# Side-chain substitutions in a nanobody designed against an archaeal DUF1894 protein

The target is a DUF1894 domain-containing protein from a Candidatus Woesearchaeota archaeon.

Target sequence: MIVRRCSTKGAFEAIPEKNINLNLYKIKLKYETIADLPILVLIKYNNYEITCYKNGKLIIRKCEIKEEAEKIANKIYEDAK

Starting nanobody, numbered sequentially along the chain: QVQLVETGGGLVQAGGSLRLSCVASGGTSGINGMGWFRQAPGKERDFVAGINFPPNSPYYQDSVKGRFTISRDNAKNTVYLQMNSLKPEDTAVYYCKARVRISPNSFLYANVWGRGTLVTVSS

Co-folded model of the target and the binder:
Amino acid sequence: MIVRRCSTKGAFEAIPEKNINLNLYKIKLKYETIADLPILVLIKYNNYEITCYKNGKLIIRKCEIKEEAEKIANKIYEDAK
Amino acid sequence: QVQLVETGGGLVQAGGSLRLSCVASGGTSGINGMGWFRQAPGKERDFVAGINFPPNSPYYQDSVKGRFTISRDNAKNTVYLQMNSLKPEDTAVYYCKARVRISPNSFLYANVWGRGTLVTVSS
Repeated sequence: MIVRRCSTKGAFEAIPEKNINLNLYKIKLKYETIADLPILVLIKYNNYEITCYKNGKLIIRKCEIKEEAEKIANKIYEDAK
Repeated sequence: QVQLVETGGGLVQAGGSLRLSCVASGGTSGINGMGWFRQAPGKERDFVAGINFPPNSPYYQDSVKGRFTISRDNAKNTVYLQMNSLKPEDTAVYYCKARVRISPNSFLYANVWGRGTLVTVSS
């Protein structure tokens, strides 16, 4: 996976190295869901807000530290298996 | 507003069984998913099992597959967790969670939690 800072302050983008089909149905059960749309869900984890796209892209908001964003992304990818 | 009440917790010997119930009341027509989480002392709250409505397919944490079964009684707005072959490591407070649409045509959701029920598994 590649994690990079977004232009928006306090946000990181995680992009999987391979194309994946992220299981949004599992994510909706494991996390507090704020919004649910056909190709994405918005979830809350601790103080973070994460947009999870069906193609595996993640936008991690309220996160200032790249290493923490990487940990969050790995956790979400693992929980979707 | 939706309210969740868990029942069925208690003390049980290892190898035994318990059935947890979570009854939803209030504006329950907006509920489109329910599940169970657990929190052992000093640990984060962890997912145990859940079910979406639709597709009405259950999902389980790996450590409980084959031992726990989540089921739903839509007529009673109730989900159950049948826990068999209980182990001391299953000891935790078990919480019910519901995902509730804020309004009929909204893509926005509120997440409602019960207050929890204690399950203690003795060796």

Every structure and outcome here was computed, and none has been tested by experiment.

## 1. F107N

In the nanobody's CDR3, Phe107 lay against the target's Ala35 and Leu37 and formed a backbone hydrogen bond with its Asp36. F107N left the ranking about the same and was not kept. Asparagine retained the backbone bond and the Leu37 contact, suggesting that the main chain mattered more here than the ring.

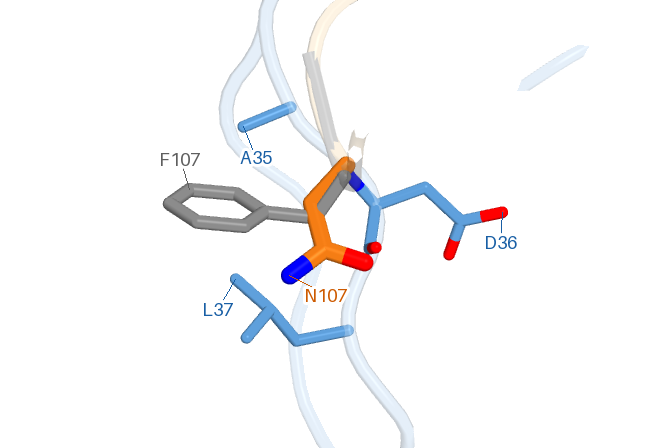
F107N beside target Ala35, Asp36 and Leu37, with the old side chain gray, the new one orange and the target's residues blue. Each close-up shows one of several predicted models, with close polar atoms joined by dashes; a bond that most other predictions lack is treated as absent in the text.

## 2. N52R and Y59L

Both substitutions fell in CDR2. Asn52 hydrogen-bonded to the backbone of target Tyr25 and touched Leu29, while Tyr59 rested on the target's Tyr25, Lys26 and Leu29. The mutant ranked far lower, with no reliable binding arrangement predicted. Either the long arginine or the loss of the ring could have been responsible.

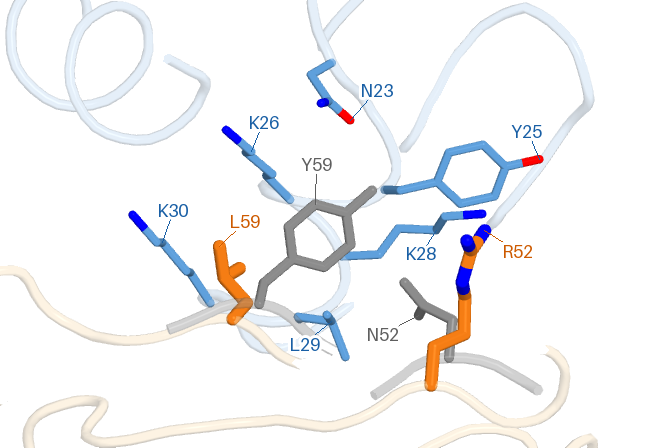
N52R and Y59L with target Asn23, Tyr25, Lys26, Lys28, Leu29 and Lys30.

## 3. G50I

Gly50, in CDR2, only grazed the target's Leu29. Isoleucine in its place came out far behind in the prediction, and the nanobody could not be placed with confidence. Glycine's lack of a side chain may leave room that the target's helix needs.

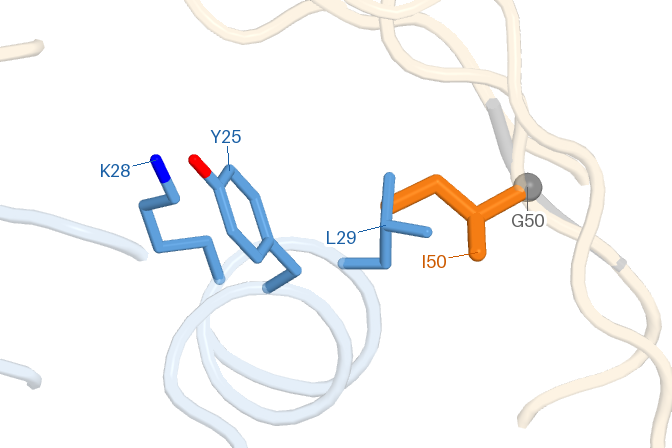
G50I, overlaid on the earlier design's pose, near target Tyr25, Lys28 and Leu29.

## 4. P54S

Pro54 of CDR2 made only glancing contact with target Tyr25. P54S was predicted to stabilize the complex and became the running best. Serine was just as peripheral, but the nanobody's Tyr59 now also lay against target Asn23. Releasing proline's backbone constraint may have let the loop settle differently.

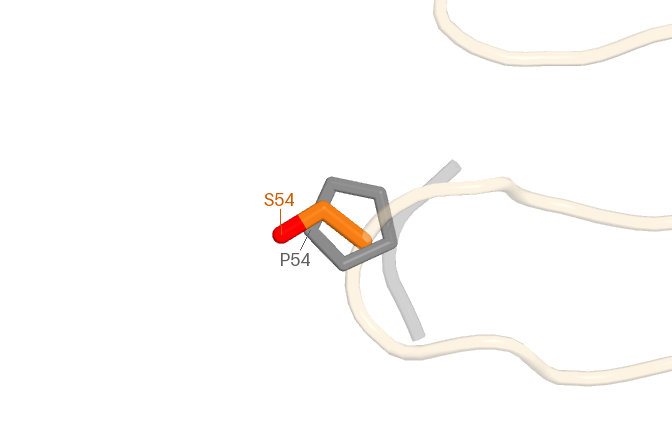
P54S, with no target residue near enough to be drawn.

## 5. G50F and Y59S

G50F put a ring where glycine had skimmed target Leu29. Y59S removed one that covered the target's Asn23, Tyr25, Lys26 and Leu29 and hydrogen-bonded to Asn23. The pair ranked far below the running best and gave no dependable pose. Crowding at 50 and lost packing at 59 were both plausible causes.

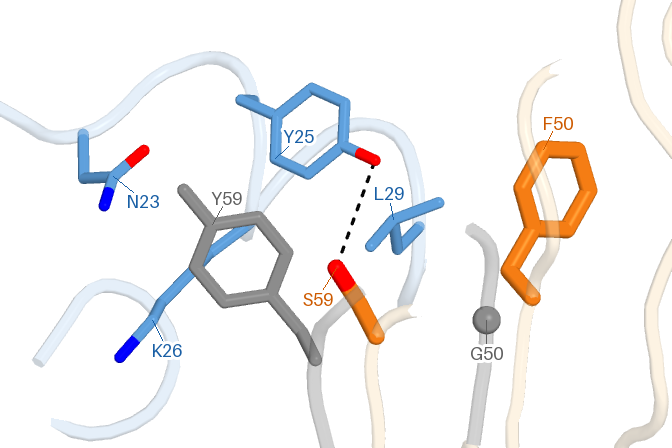
G50F and Y59S near target Asn23, Tyr25, Lys26 and Leu29.

## 6. Y59A and N111Y

Y59A cut Tyr59 back to a methyl group. N111Y replaced a CDR3 asparagine that touched target Glu32 and hydrogen-bonded to the backbone of Thr33. Together they were predicted to destabilize the complex greatly, leaving its geometry uncertain. Each removed a side chain involved in hydrogen bonding, so neither could be singled out.

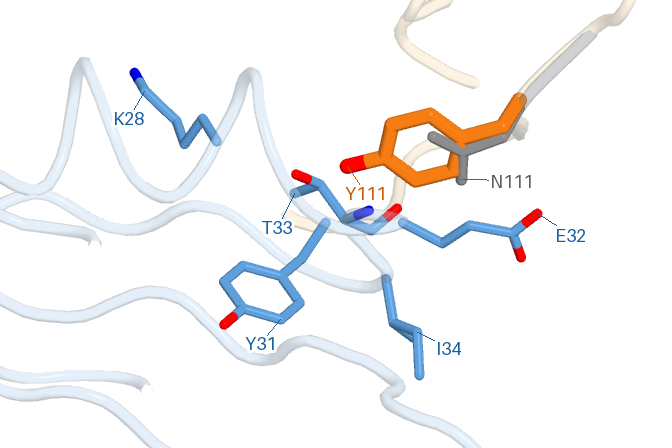
N111Y, overlaid on the earlier design's pose, with target Lys28, Tyr31, Glu32, Thr33 and Ile34.

## 7. N52Y

Asn52 sat against the target's Tyr25 and Leu29, hydrogen-bonded to the Tyr25 backbone. Substituting tyrosine alone ranked far lower, and no convincing complex emerged. A compact amide suits a spot so close to the target's main chain, where a ring probably did not fit.

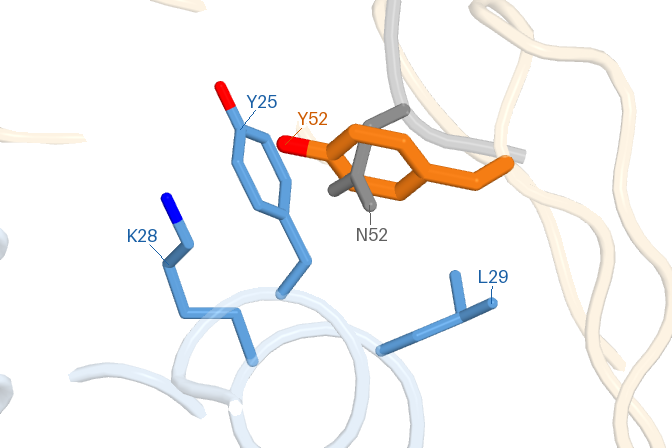
N52Y next to target Tyr25, Lys28 and Leu29.

## 8. I51K and F107I

Ile51 in CDR2 scarcely reached target Leu29, while Phe107 met the target's Ala35, Asp36 and Leu37. With I51K and F107I, the prediction came out about level, and the running best stood. Lys51 stayed marginal, and Ile107 kept the backbone bond to Asp36 and the contact with Leu37. Again the ring seemed dispensable.

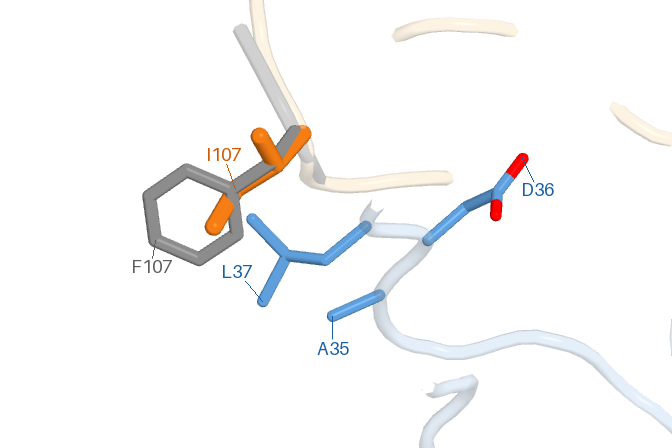
F107I alongside target Ala35, Asp36 and Leu37.

## 9. Y59I and L108V

Y59I replaced the tyrosine spanning the target's helix, and L108V shortened a CDR3 leucine that brushed target Ile34 and Ala35. This mutant came out behind in the prediction. Ile59 still touched Lys26 and Leu29 but lost Asn23 and Tyr25, whereas Val108 stayed at the fringe. Reduced coverage at 59 was the likelier cause.

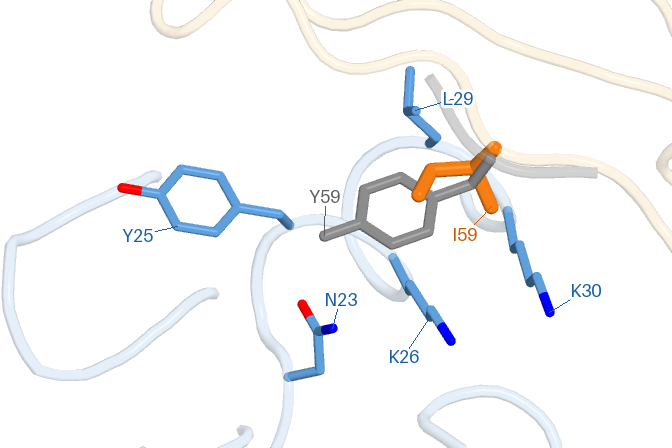
Y59I with target Asn23, Tyr25, Lys26, Leu29 and Lys30.

## 10. L108F

Leu108, at the fringe of target Ile34 and Ala35, was changed to phenylalanine. The ranking hardly moved, and the substitution was dropped. The ring did settle against Ala35, but extra contact at this edge apparently added little.

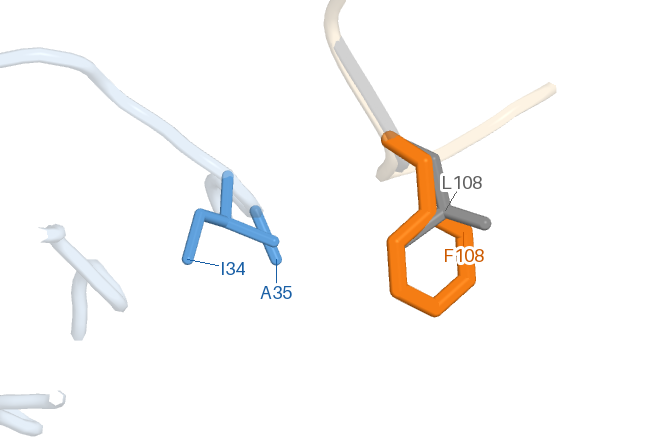
L108F beside target Ile34 and Ala35.

## 11. P55H and Y59K

Pro55 in CDR2 rested on target Tyr25, which Tyr59 also touched. Changing them to histidine and lysine ranked far lower and produced no trustworthy pose. Both substitutions disturbed the packing around Tyr25, and a lysine might also have been repelled by the target's Lys26.

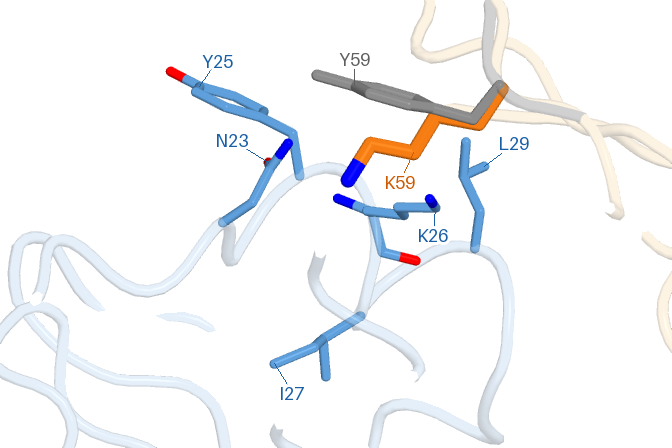
Y59K, overlaid on the earlier design's pose, near target Asn23, Tyr25, Lys26, Ile27 and Leu29.

## 12. I51L

Ile51, in faint contact with target Leu29, became leucine. Predicted stability was essentially unchanged, so the running best remained. Leucine was equally remote, consistent with this position contributing little to the interface.

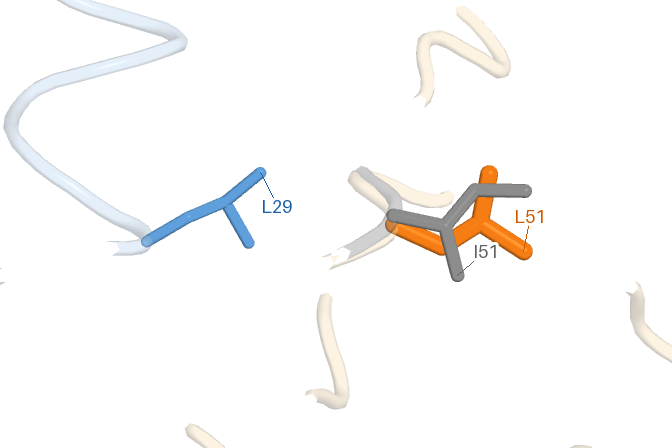
I51L near target Leu29.

## 13. N105G and Y109I

In CDR3, Asn105 had no lasting contact with the target. Tyr109 formed a backbone hydrogen bond with target Ile34 and leaned on Asp36. The mutant carrying N105G and Y109I ranked higher and became the running best.

Ile109 kept the backbone bond and lay along the target from Thr33 through Asp36, while Gly105 stayed clear. The nanobody's Arg101 gained a salt bridge with Asp36, though its Lys97 and Trp113 lost contacts with target Glu32. Isoleucine's branched shape suits strand pairing, but glycine may also have eased the loop's turn, and the two were not tested separately.

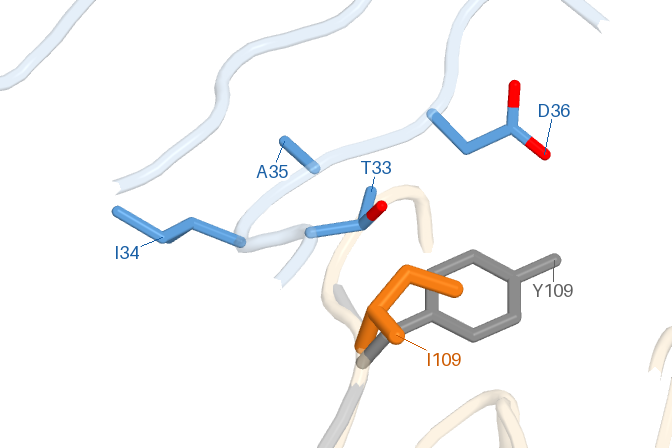
Y109I along target Thr33, Ile34, Ala35 and Asp36.

## 14. N52I and L108W

N52I replaced the amide bonded to the backbone of target Tyr25, and L108W enlarged the leucine skirting target Ile34 and Ala35. The combination was predicted to destabilize the complex and was set aside.

Trp108 packed on both of those residues, and Ile52 still touched Tyr25 and Leu29, with a backbone hydrogen bond to Tyr25. However, the nanobody's Tyr59 lost target Asn23 and Tyr25 and picked up Lys30. That shift may have outweighed gains elsewhere, including a salt bridge from the nanobody's Arg99 to target Asp36.

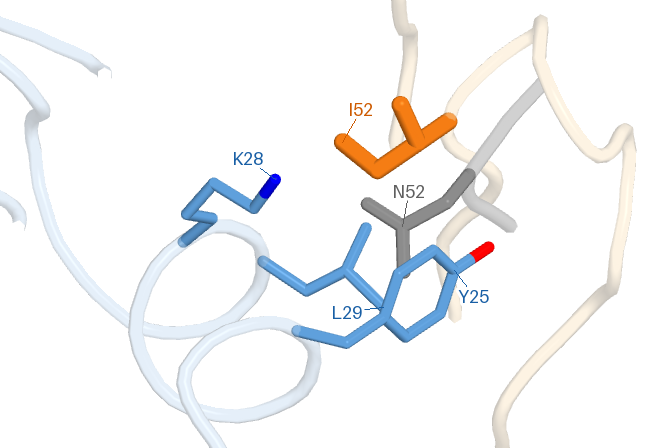
N52I with target Tyr25, Lys28 and Leu29.

## 15. P55Y and I109N

Pro55 lay on target Tyr25, and Ile109 ran along the target from Thr33 to Asp36. P55Y with I109N fell far behind in the prediction. Tyr55 kept the Tyr25 contact and added a hydrogen bond, but Asn109 retained only its backbone bond to Ile34. The Arg101 salt bridge to target Asp36 vanished, as did Tyr59's hydrogen bond to target Asn23. Lost nonpolar packing at 109 was a likely contributor, though P55Y could have shared the blame.

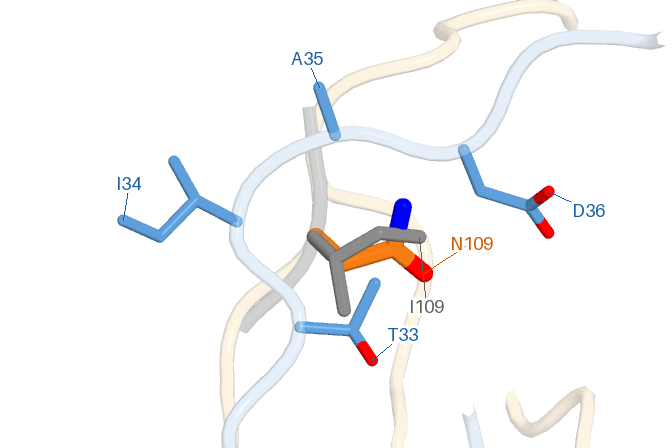
I109N beside target Thr33, Ile34, Ala35 and Asp36.

## 16. M34V and R99L

Met34 in CDR1 was only just in reach of target Leu29. Arg99 in CDR3 touched target Lys28 and Thr33 and hydrogen-bonded to the Lys28 backbone, bringing like charges close together. M34V with R99L came out ahead in the prediction and took over as the running best.

Leu99 packed against Lys28 and Leu29, Val34 remained marginal, and the nanobody's Asn32 gained a hydrogen bond to target Asp36. Trading charge repulsion for nonpolar contact may have been worth the lost backbone bond, although M34V could also have helped.

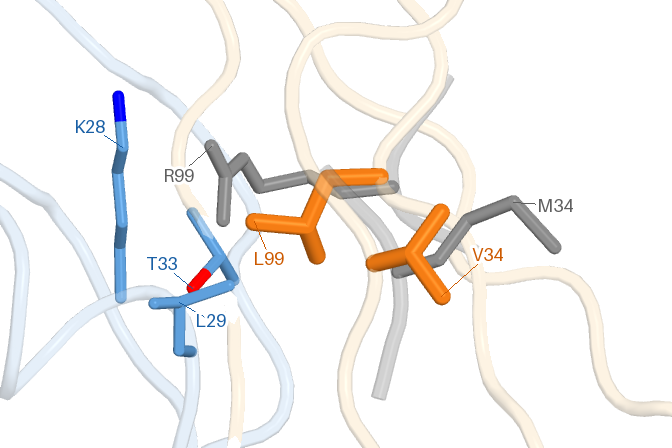
R99L and M34V near target Lys28, Leu29 and Thr33.

## 17. N32T and F107Y

Asn32 in CDR1 hydrogen-bonded to target Asp36, and Phe107 paired with that residue's backbone while touching Leu37. N32T with F107Y ranked about equal to the running best and was not carried forward. Thr32 lost steady contact, while Tyr107 kept the old contacts and added target Ala35. Either both changes mattered little or they offset each other.

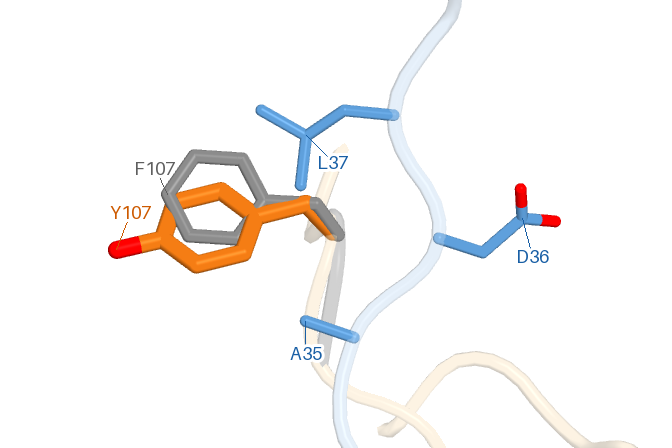
F107Y with target Ala35, Asp36 and Leu37.

## 18. G50L and I51L

Gly50 and Ile51, each in light contact with target Leu29, both became leucine. The mutant ranked far lower, without a credible pose. Since I51L alone had been neutral, G50L was the probable cause, in line with the other bulky residues tried at 50.

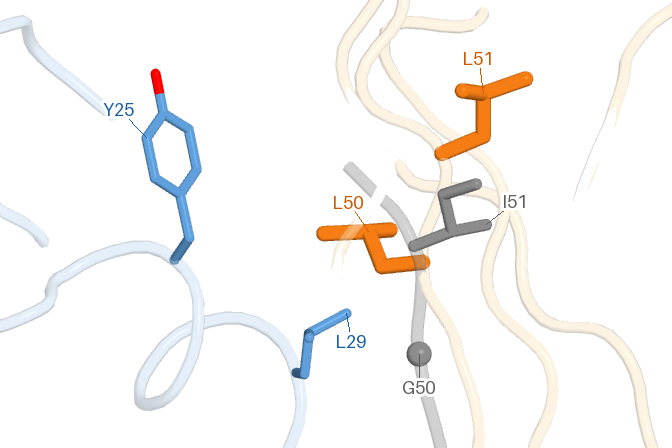
G50L and I51L near target Tyr25 and Leu29.

## What this target wants from a binder

The best design overall was mutant 16, which carried M34V, P54S, R99L, N105G and Y109I. It ranked far above the starting nanobody and had a confidently predicted interface.

Final sequence: QVQLVETGGGLVQAGGSLRLSCVASGGTSGINGVGWFRQAPGKERDFVAGINFSPNSPYYQDSVKGRFTISRDNAKNTVYLQMNSLKPEDTAVYYCKALVRISPGSFLIANVWGRGTLVTVSS

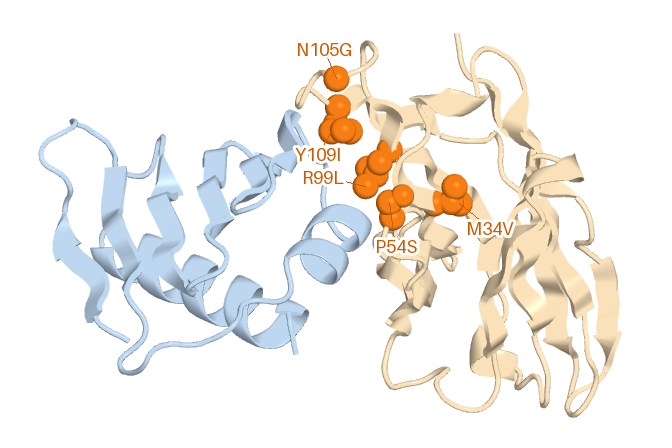
The final complex, with the target pale blue, the nanobody pale orange and the side chains that differ from the start as orange spheres.

Against the target's helix from Tyr25 to Lys30, the predictions favor a broad aromatic at binder position 59, a compact hydrogen-bonding residue at 52 and glycine at 50. Every mutant that replaced Tyr59 ranked lower, though each carried a second substitution. Leucine at 99 appears to suit target Lys28 and Leu29 better than a positive charge. The binder's Pro55 covers target Tyr25, and its framework residues Phe37 and Phe47, never varied, meet target Lys30.

Along the target's strand from Ile34 to Leu37, the predictions favor backbone pairing through binder positions 107 and 109, with a branched nonpolar side chain at 109. Polar contacts complete the modelled interface: the binder's Arg101 pairs with target Asp36, and its Lys97 and Asn111 bond to the backbone of target Tyr31 and Thr33.

Binder positions 51, 107 and 108 tolerated changes without a predicted gain. The changes to avoid, by these predictions, are bulk at 50 or 52, loss of the ring at 59 and, less certainly, a small polar residue at 109.